Q: The target is a response regulator receiver domain-containing protein from Algoriphagus.

Target sequence: MSEPKKILVGEDSSIIINLTKNVLAFENYQMKAARNGKQVLDLLANEDFDLILMDITMPVMDGVQCTKEIRSLADPKKSKLPIIAISGNAPNYTPEEFRKFGFNDFIQKPLDYDVVLATVKKFLS

Starting minibinder: DVEEELRKIFREFLSDLSKPVEEYEEKGGDDEEAKEEFHEEALKIMNEKKDELVKVIKTHDHHHHDDHELFEKFINRFYSILYDLFFP

A: All structures here are models, so every effect on binding is a prediction rather than a measurement.

Q: Take the starting binder as the template, the best design so far. Could S15T weaken its interaction with the target?

A: Unlikely; predicted binding stays similar. Like serine, Thr15 in the binder's first helix rests against target Asp112 and hydrogen-bonds to the Tyr113 backbone, although binder Ser18 loses its packing against target Leu111. The template stays.

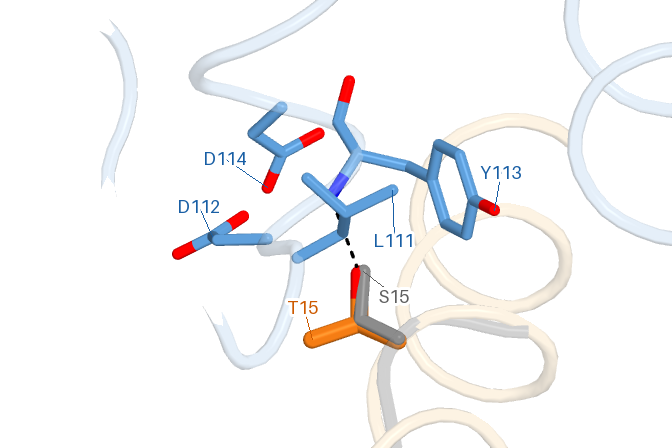
S15T near target Leu111, Asp112, Tyr113 and Asp114, with the old side chain gray, the new one orange and target residues blue. Here and below, any dashes link polar atoms that lie close in one sampled model; the description keeps to bonds found in a majority of the models.

Q: Suppose R7L/K8E/D84F/L85K were present. Would this become a poorer binder?

A: Yes, a far poorer one in the prediction, with no reliable placement on the target. In the template, Arg7 and Lys8 form salt bridges with target Glu27 and Asp114, while Asp84 grazes target Asn18 and Leu85 meets Ile15. Removing positive charges opposite acidic residues may hurt, but no mutation is isolated.

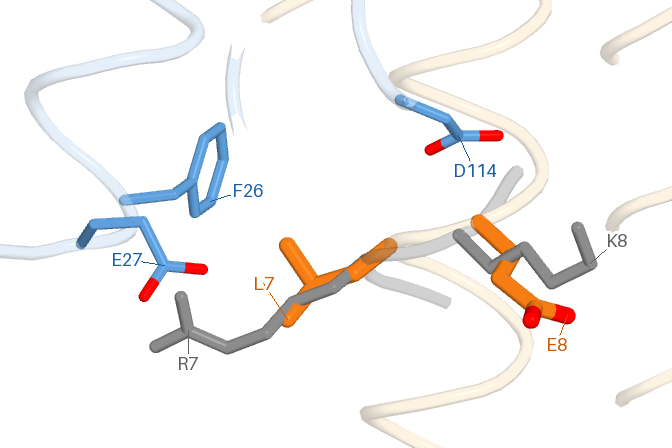
R7L and K8E with target Phe26, Glu27 and Asp114.

Q: If E25D/I81L were the only difference from the template, would binding remain the same?

A: No, it is predicted to decrease. Binder Asp25 keeps the hydrogen bond to target Ser13. Leu81, in the third helix, touches target Leu19 instead of Asn22, and binder Lys73 leaves target Phe26. These small shifts don't clearly explain the loss.

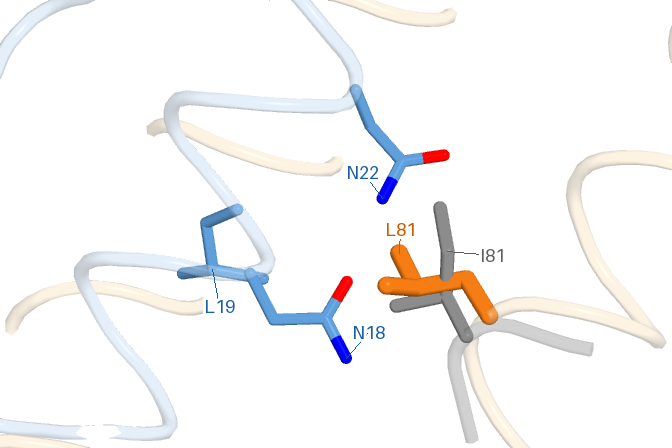
I81L beside target Asn18, Leu19 and Asn22.

Q: What happens to binding if we go with R11V/L14K?

A: Predicted binding gets much weaker, and no dependable complex emerges. The template's Arg11 pairs with target Glu27 and Asp114, and its Leu14 nestles among target Leu19, Asn22, Val23 and Tyr113. Valine cannot form salt bridges, and lysine probably brings a charge into a largely nonpolar site.

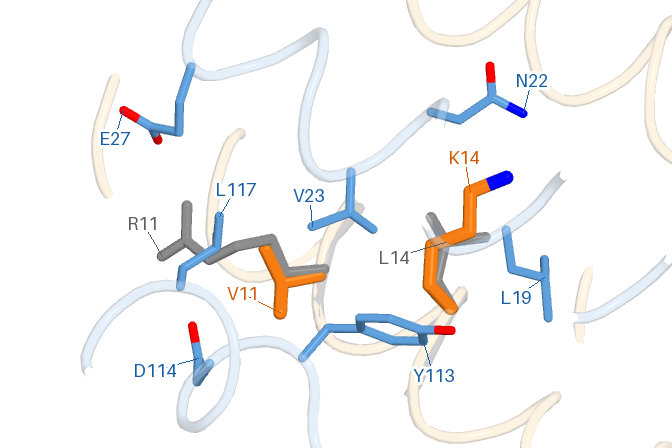
R11V and L14K among target Leu19, Asn22, Val23, Glu27, Tyr113, Asp114 and Leu117.

Q: Would you keep the R7E/R11L/L14F/E25K variant or drop it?

A: Drop it; predicted binding suffers badly. Binder Leu11 and Phe14 add nonpolar contact with target Phe26, but the salt bridges from both arginines vanish. Binder Lys25 trades the hydrogen bond to target Ser13 for salt bridges with Glu11 and Asp12, and sits near the like-charged Lys109. The new contacts apparently cannot repay the losses.

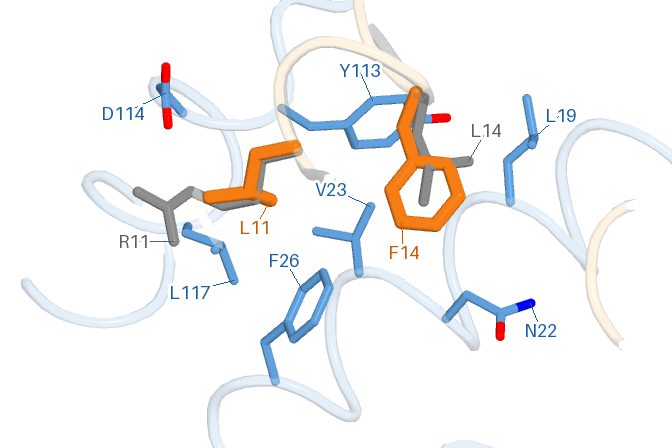
R11L and L14F with target Leu19, Asn22, Val23, Phe26, Tyr113, Asp114 and Leu117.

Q: Could S15V/V21F/E22W/L85M weaken the interaction?

A: Yes, it likely weakens it greatly, and the modelled placement becomes uncertain. Valine lacks the hydroxyl of binder Ser15, which bonds to the target's Tyr113 backbone. Large rings may crowd the places where binder Val21 meets target Ile15 and Ile16, and binder Glu22 meets Lys109. Methionine's effect opposite target Ile15 is unknown.

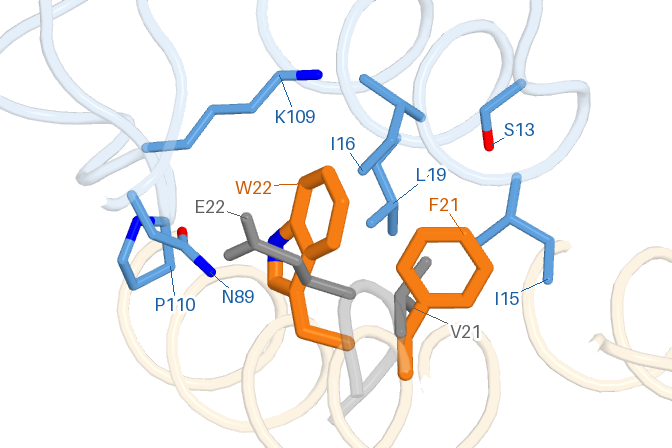
V21F and E22W near target Ser13, Ile15, Ile16, Leu19, Asn89, Lys109 and Pro110.

Q: Suppose R7Q/E25F were present. Would the binder be poorer?

A: Yes, it is expected to be far poorer. Binder Gln7 still touches target Phe26 but loses the hydrogen bond to its backbone and the salt bridge to Glu27. Binder Phe25 only brushes target Ser13, unable to hydrogen-bond. Binder Arg11 also releases target Glu27, so polar links fail at both ends of the helix.

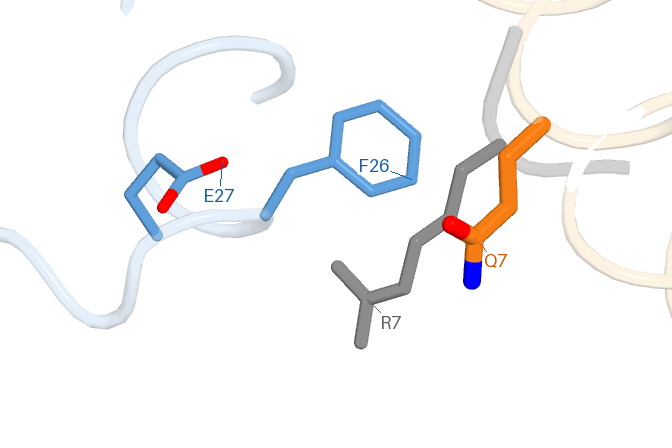
R7Q beside target Phe26 and Glu27.

Q: If R7K were the only difference, would binding remain the same?

A: Yes, about the same in the model, so the template stays. Binder Lys7 keeps the charge but merely skims target Phe26 and makes no salt bridge to Glu27. Arg7's specific bonds therefore seem dispensable, which suggests that losing them does not by itself explain the previous variant.

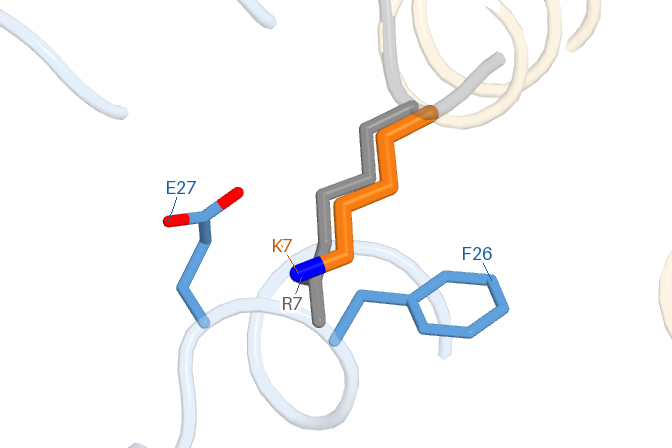
R7K beside target Phe26 and Glu27.

Q: What happens if we go with S18P/K73Y?

A: Predicted binding gets weaker. Binder Pro18 touches target Leu19, Leu111 and Tyr113 but gives up serine's hydrogen bond to the Leu111 backbone, and proline may strain the helix. Binder Tyr73 hardly reaches target Phe26, which lysine lay against, and binder Arg7 loses its polar links. Either mutation could be responsible.

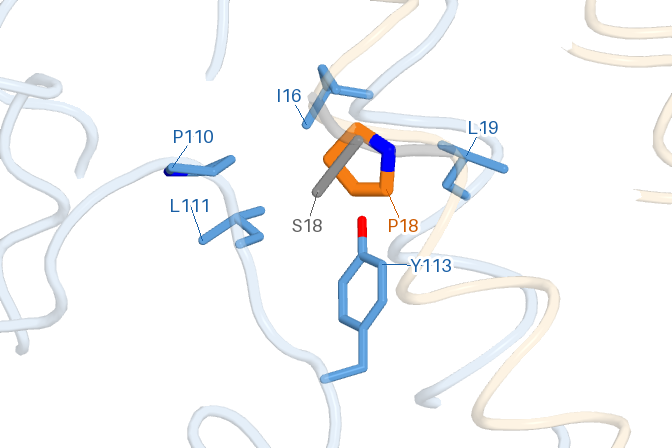
S18P among target Ile16, Leu19, Pro110, Leu111 and Tyr113.

Q: Would you keep L17K/L85Y or drop it?

A: Drop it; predicted binding falls sharply, with no trustworthy docked structure. The template's Leu17 and Leu85 lie against target Leu19 and Ile15. A charge at the first site or a bulky ring at the second may fit this greasy surface poorly.

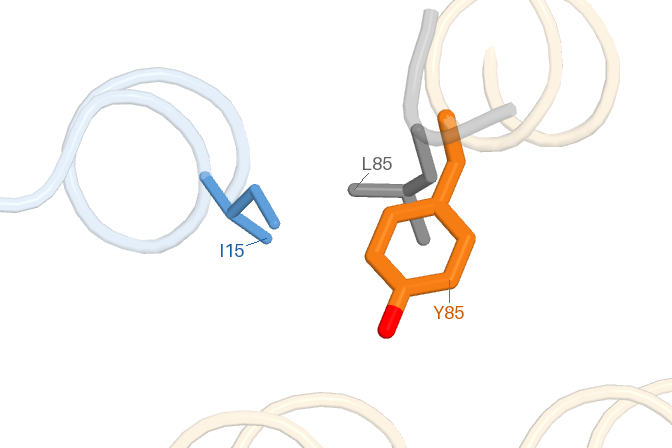
L85Y next to target Ile15.

Q: Could E25R/R77E weaken the interaction?

A: Yes, it likely weakens it a great deal. Binder Arg25 gains a salt bridge to target Asp12, but loses the Ser13 hydrogen bond and approaches the positive Lys109. Binder Glu77 gives up arginine's hydrogen bond to target Asn22 and its contact with Phe26. Again, a new salt bridge seems insufficient compensation.

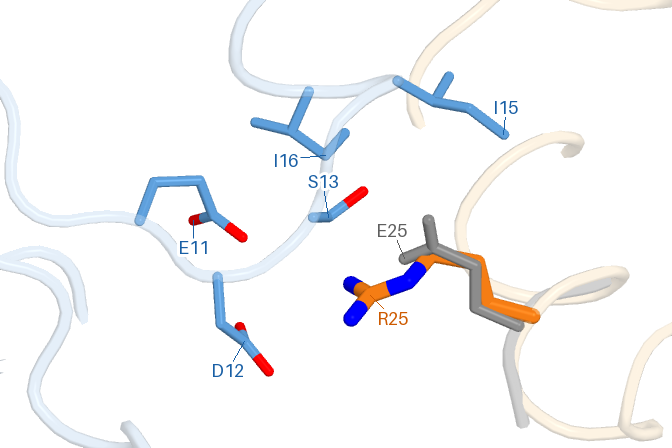
E25R near target Glu11, Asp12, Ser13, Ile15 and Ile16.

Q: Suppose D84F alone were present. Would the binder be poorer?

A: No, it is predicted to be better, and becomes the template. Where aspartate only grazed target Asn18, binder Phe84 lies across Ser14, Ile15 and Asn18. The ring probably buries surface that a short, charged side chain could not, even though binder Leu85 leaves target Ile15. Its earlier companions, R7L/K8E/L85K, evidently masked this benefit.

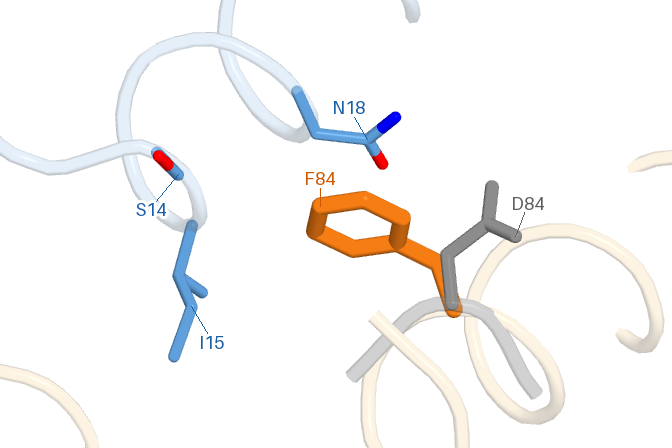
D84F with target Ser14, Ile15 and Asn18.

Q: If S15T/E22L/F74V/I81V were the only difference from this template, would binding remain the same?

A: No, it is predicted to increase, so these mutations are carried forward. Binder Leu22 retains glutamate's contacts with target Lys109 and Pro110 and adds Asn89, perhaps covering these loops better. Binder Val74 still meets target Phe26, Val81 keeps Asn22 but loses Leu19, and Thr15 preserves serine's contacts. S15T alone was neutral earlier, but the credit cannot be divided further.

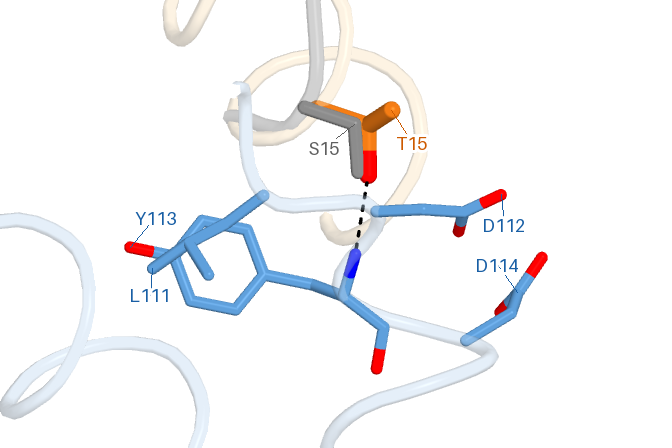
S15T with target Leu111, Asp112, Tyr113 and Asp114.

Q: What happens if we go with L17Q/R77I?

A: Predicted binding improves, giving a new template. Binder Ile77 exchanges arginine's hydrogen bond for close packing against target Asn22 and stays on Phe26, which binder Leu70 now joins. Binder Gln17 touches target Leu19 as leucine did. Better nonpolar cover around target Phe26 may outweigh the lost polar links, including binder Arg11's bridge to target Glu27, though neither mutation is tested alone.

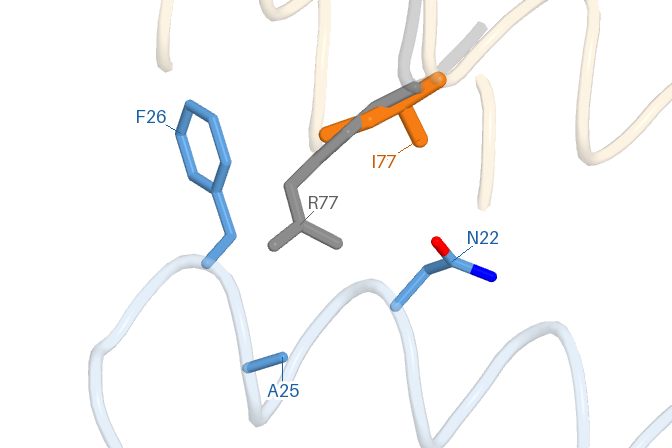
R77I beside target Asn22, Ala25 and Phe26.

Q: Would you keep Y24F or drop it?

A: Either way; predicted binding hardly shifts. Neither tyrosine nor phenylalanine at this first-helix position of the binder makes lasting contact with the target, so the hydroxyl seems unimportant. The template keeps Tyr24.

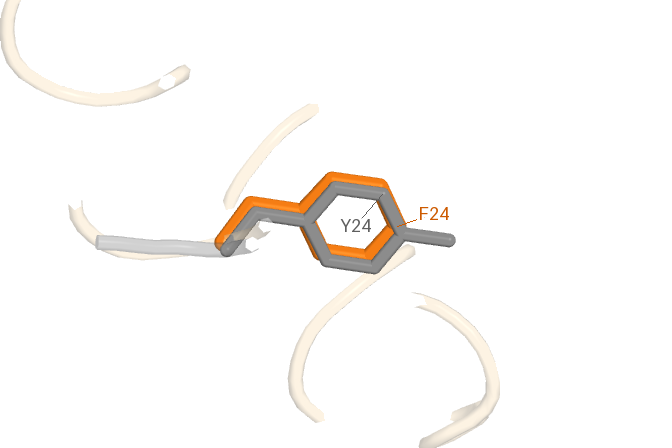
Y24F, with no target residue close enough to be drawn.

Q: Could F10D/Q17L/E25K/K73F weaken the interaction?

A: Yes, it likely weakens it severely. Binder Asp10 loses target Val23 and sets a charge beside Phe26. Binder Lys25 forfeits the hydrogen bond to target Ser13 and nears Lys109. Binder Leu17 and Phe73 keep their positions' contacts with target Leu19 and Phe26, making the two new charges the likelier causes.

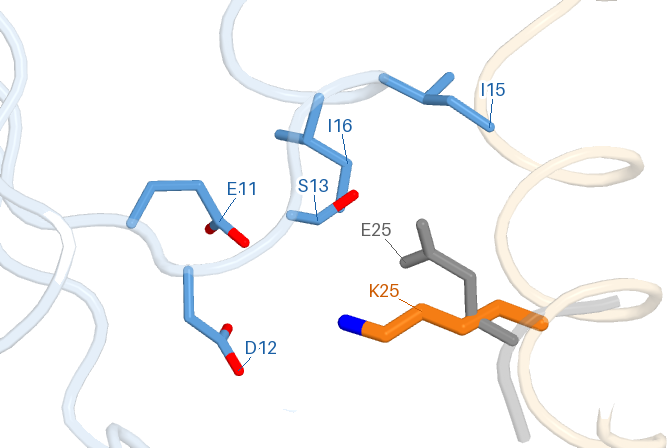
E25K near target Glu11, Asp12, Ser13, Ile15 and Ile16.

Q: Suppose L14F/K19I/E25L/F84L were present. Would the binder be poorer?

A: Yes, far poorer by prediction, with no convincing bound arrangement. Phenylalanine may crowd binder Leu14's site among target Asn22, Val23 and Tyr113, and isoleucine replaces the lysine lying against target Pro110. Binder Leu25 cannot hydrogen-bond to target Ser13, and Leu84 surrenders the helpful ring. Any of these could contribute.

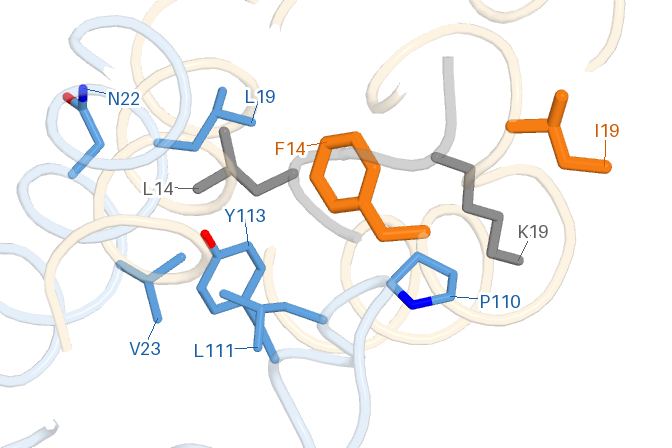
L14F and K19I laid onto the template's pose, with target Leu19, Asn22, Val23, Pro110, Leu111 and Tyr113.

Q: Which design is best overall?

A: The template carrying S15T/L17Q/E22L/F74V/R77I/I81V/D84F. It is predicted to bind far better than the start, with a confidently modelled interface.

Final sequence: DVEEELRKIFREFLTDQSKPVLEYEEKGGDDEEAKEEFHEEALKIMNEKKDELVKVIKTHDHHHHDDHELFEKVINIFYSVLYFLFFP

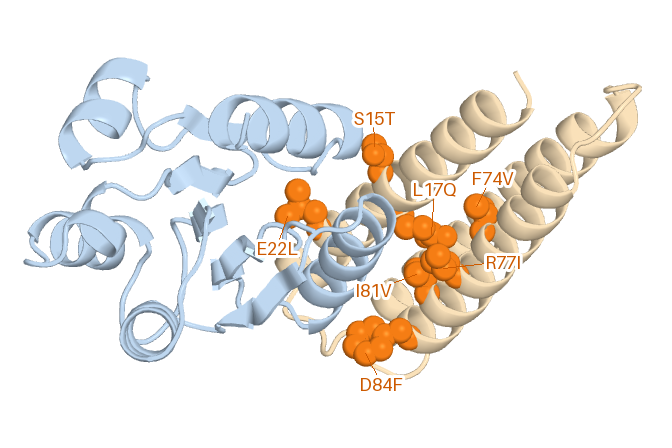
The final complex, with the target pale blue, the binder pale orange and side chains that differ from the start as orange spheres.

Q: What does this target want from a binder?

A: The predictions favor nonpolar cover along the target helix from Ser14 to Phe26. The clearest gain is binder Phe84 over target Ser14, Ile15 and Asn18. Binder Phe10, Leu70, Val74 and Ile77 surround target Phe26, Leu14 sits by Val23 and Tyr113, and Val21 covers Ile15 and Ile16. Binder Leu22 appears to suit the target loops around Lys109.

They also favor keeping polar anchors: binder Arg11 opposite target Asp114, small hydroxyl side chains at binder positions 15 and 18 for the target's Tyr113 and Leu111 backbone, and binder Glu25 for target Ser13. Binder position 7 accepts arginine or lysine, and position 17 accepts glutamine.

They disfavor replacing binder Glu25, especially with a positive residue near target Lys109. Also suspect are charges at binder positions 10, 14, 17 and 77, large rings at 14, 21 and 22, and proline at 18. These warnings all come from combined mutations, so each remains an inference.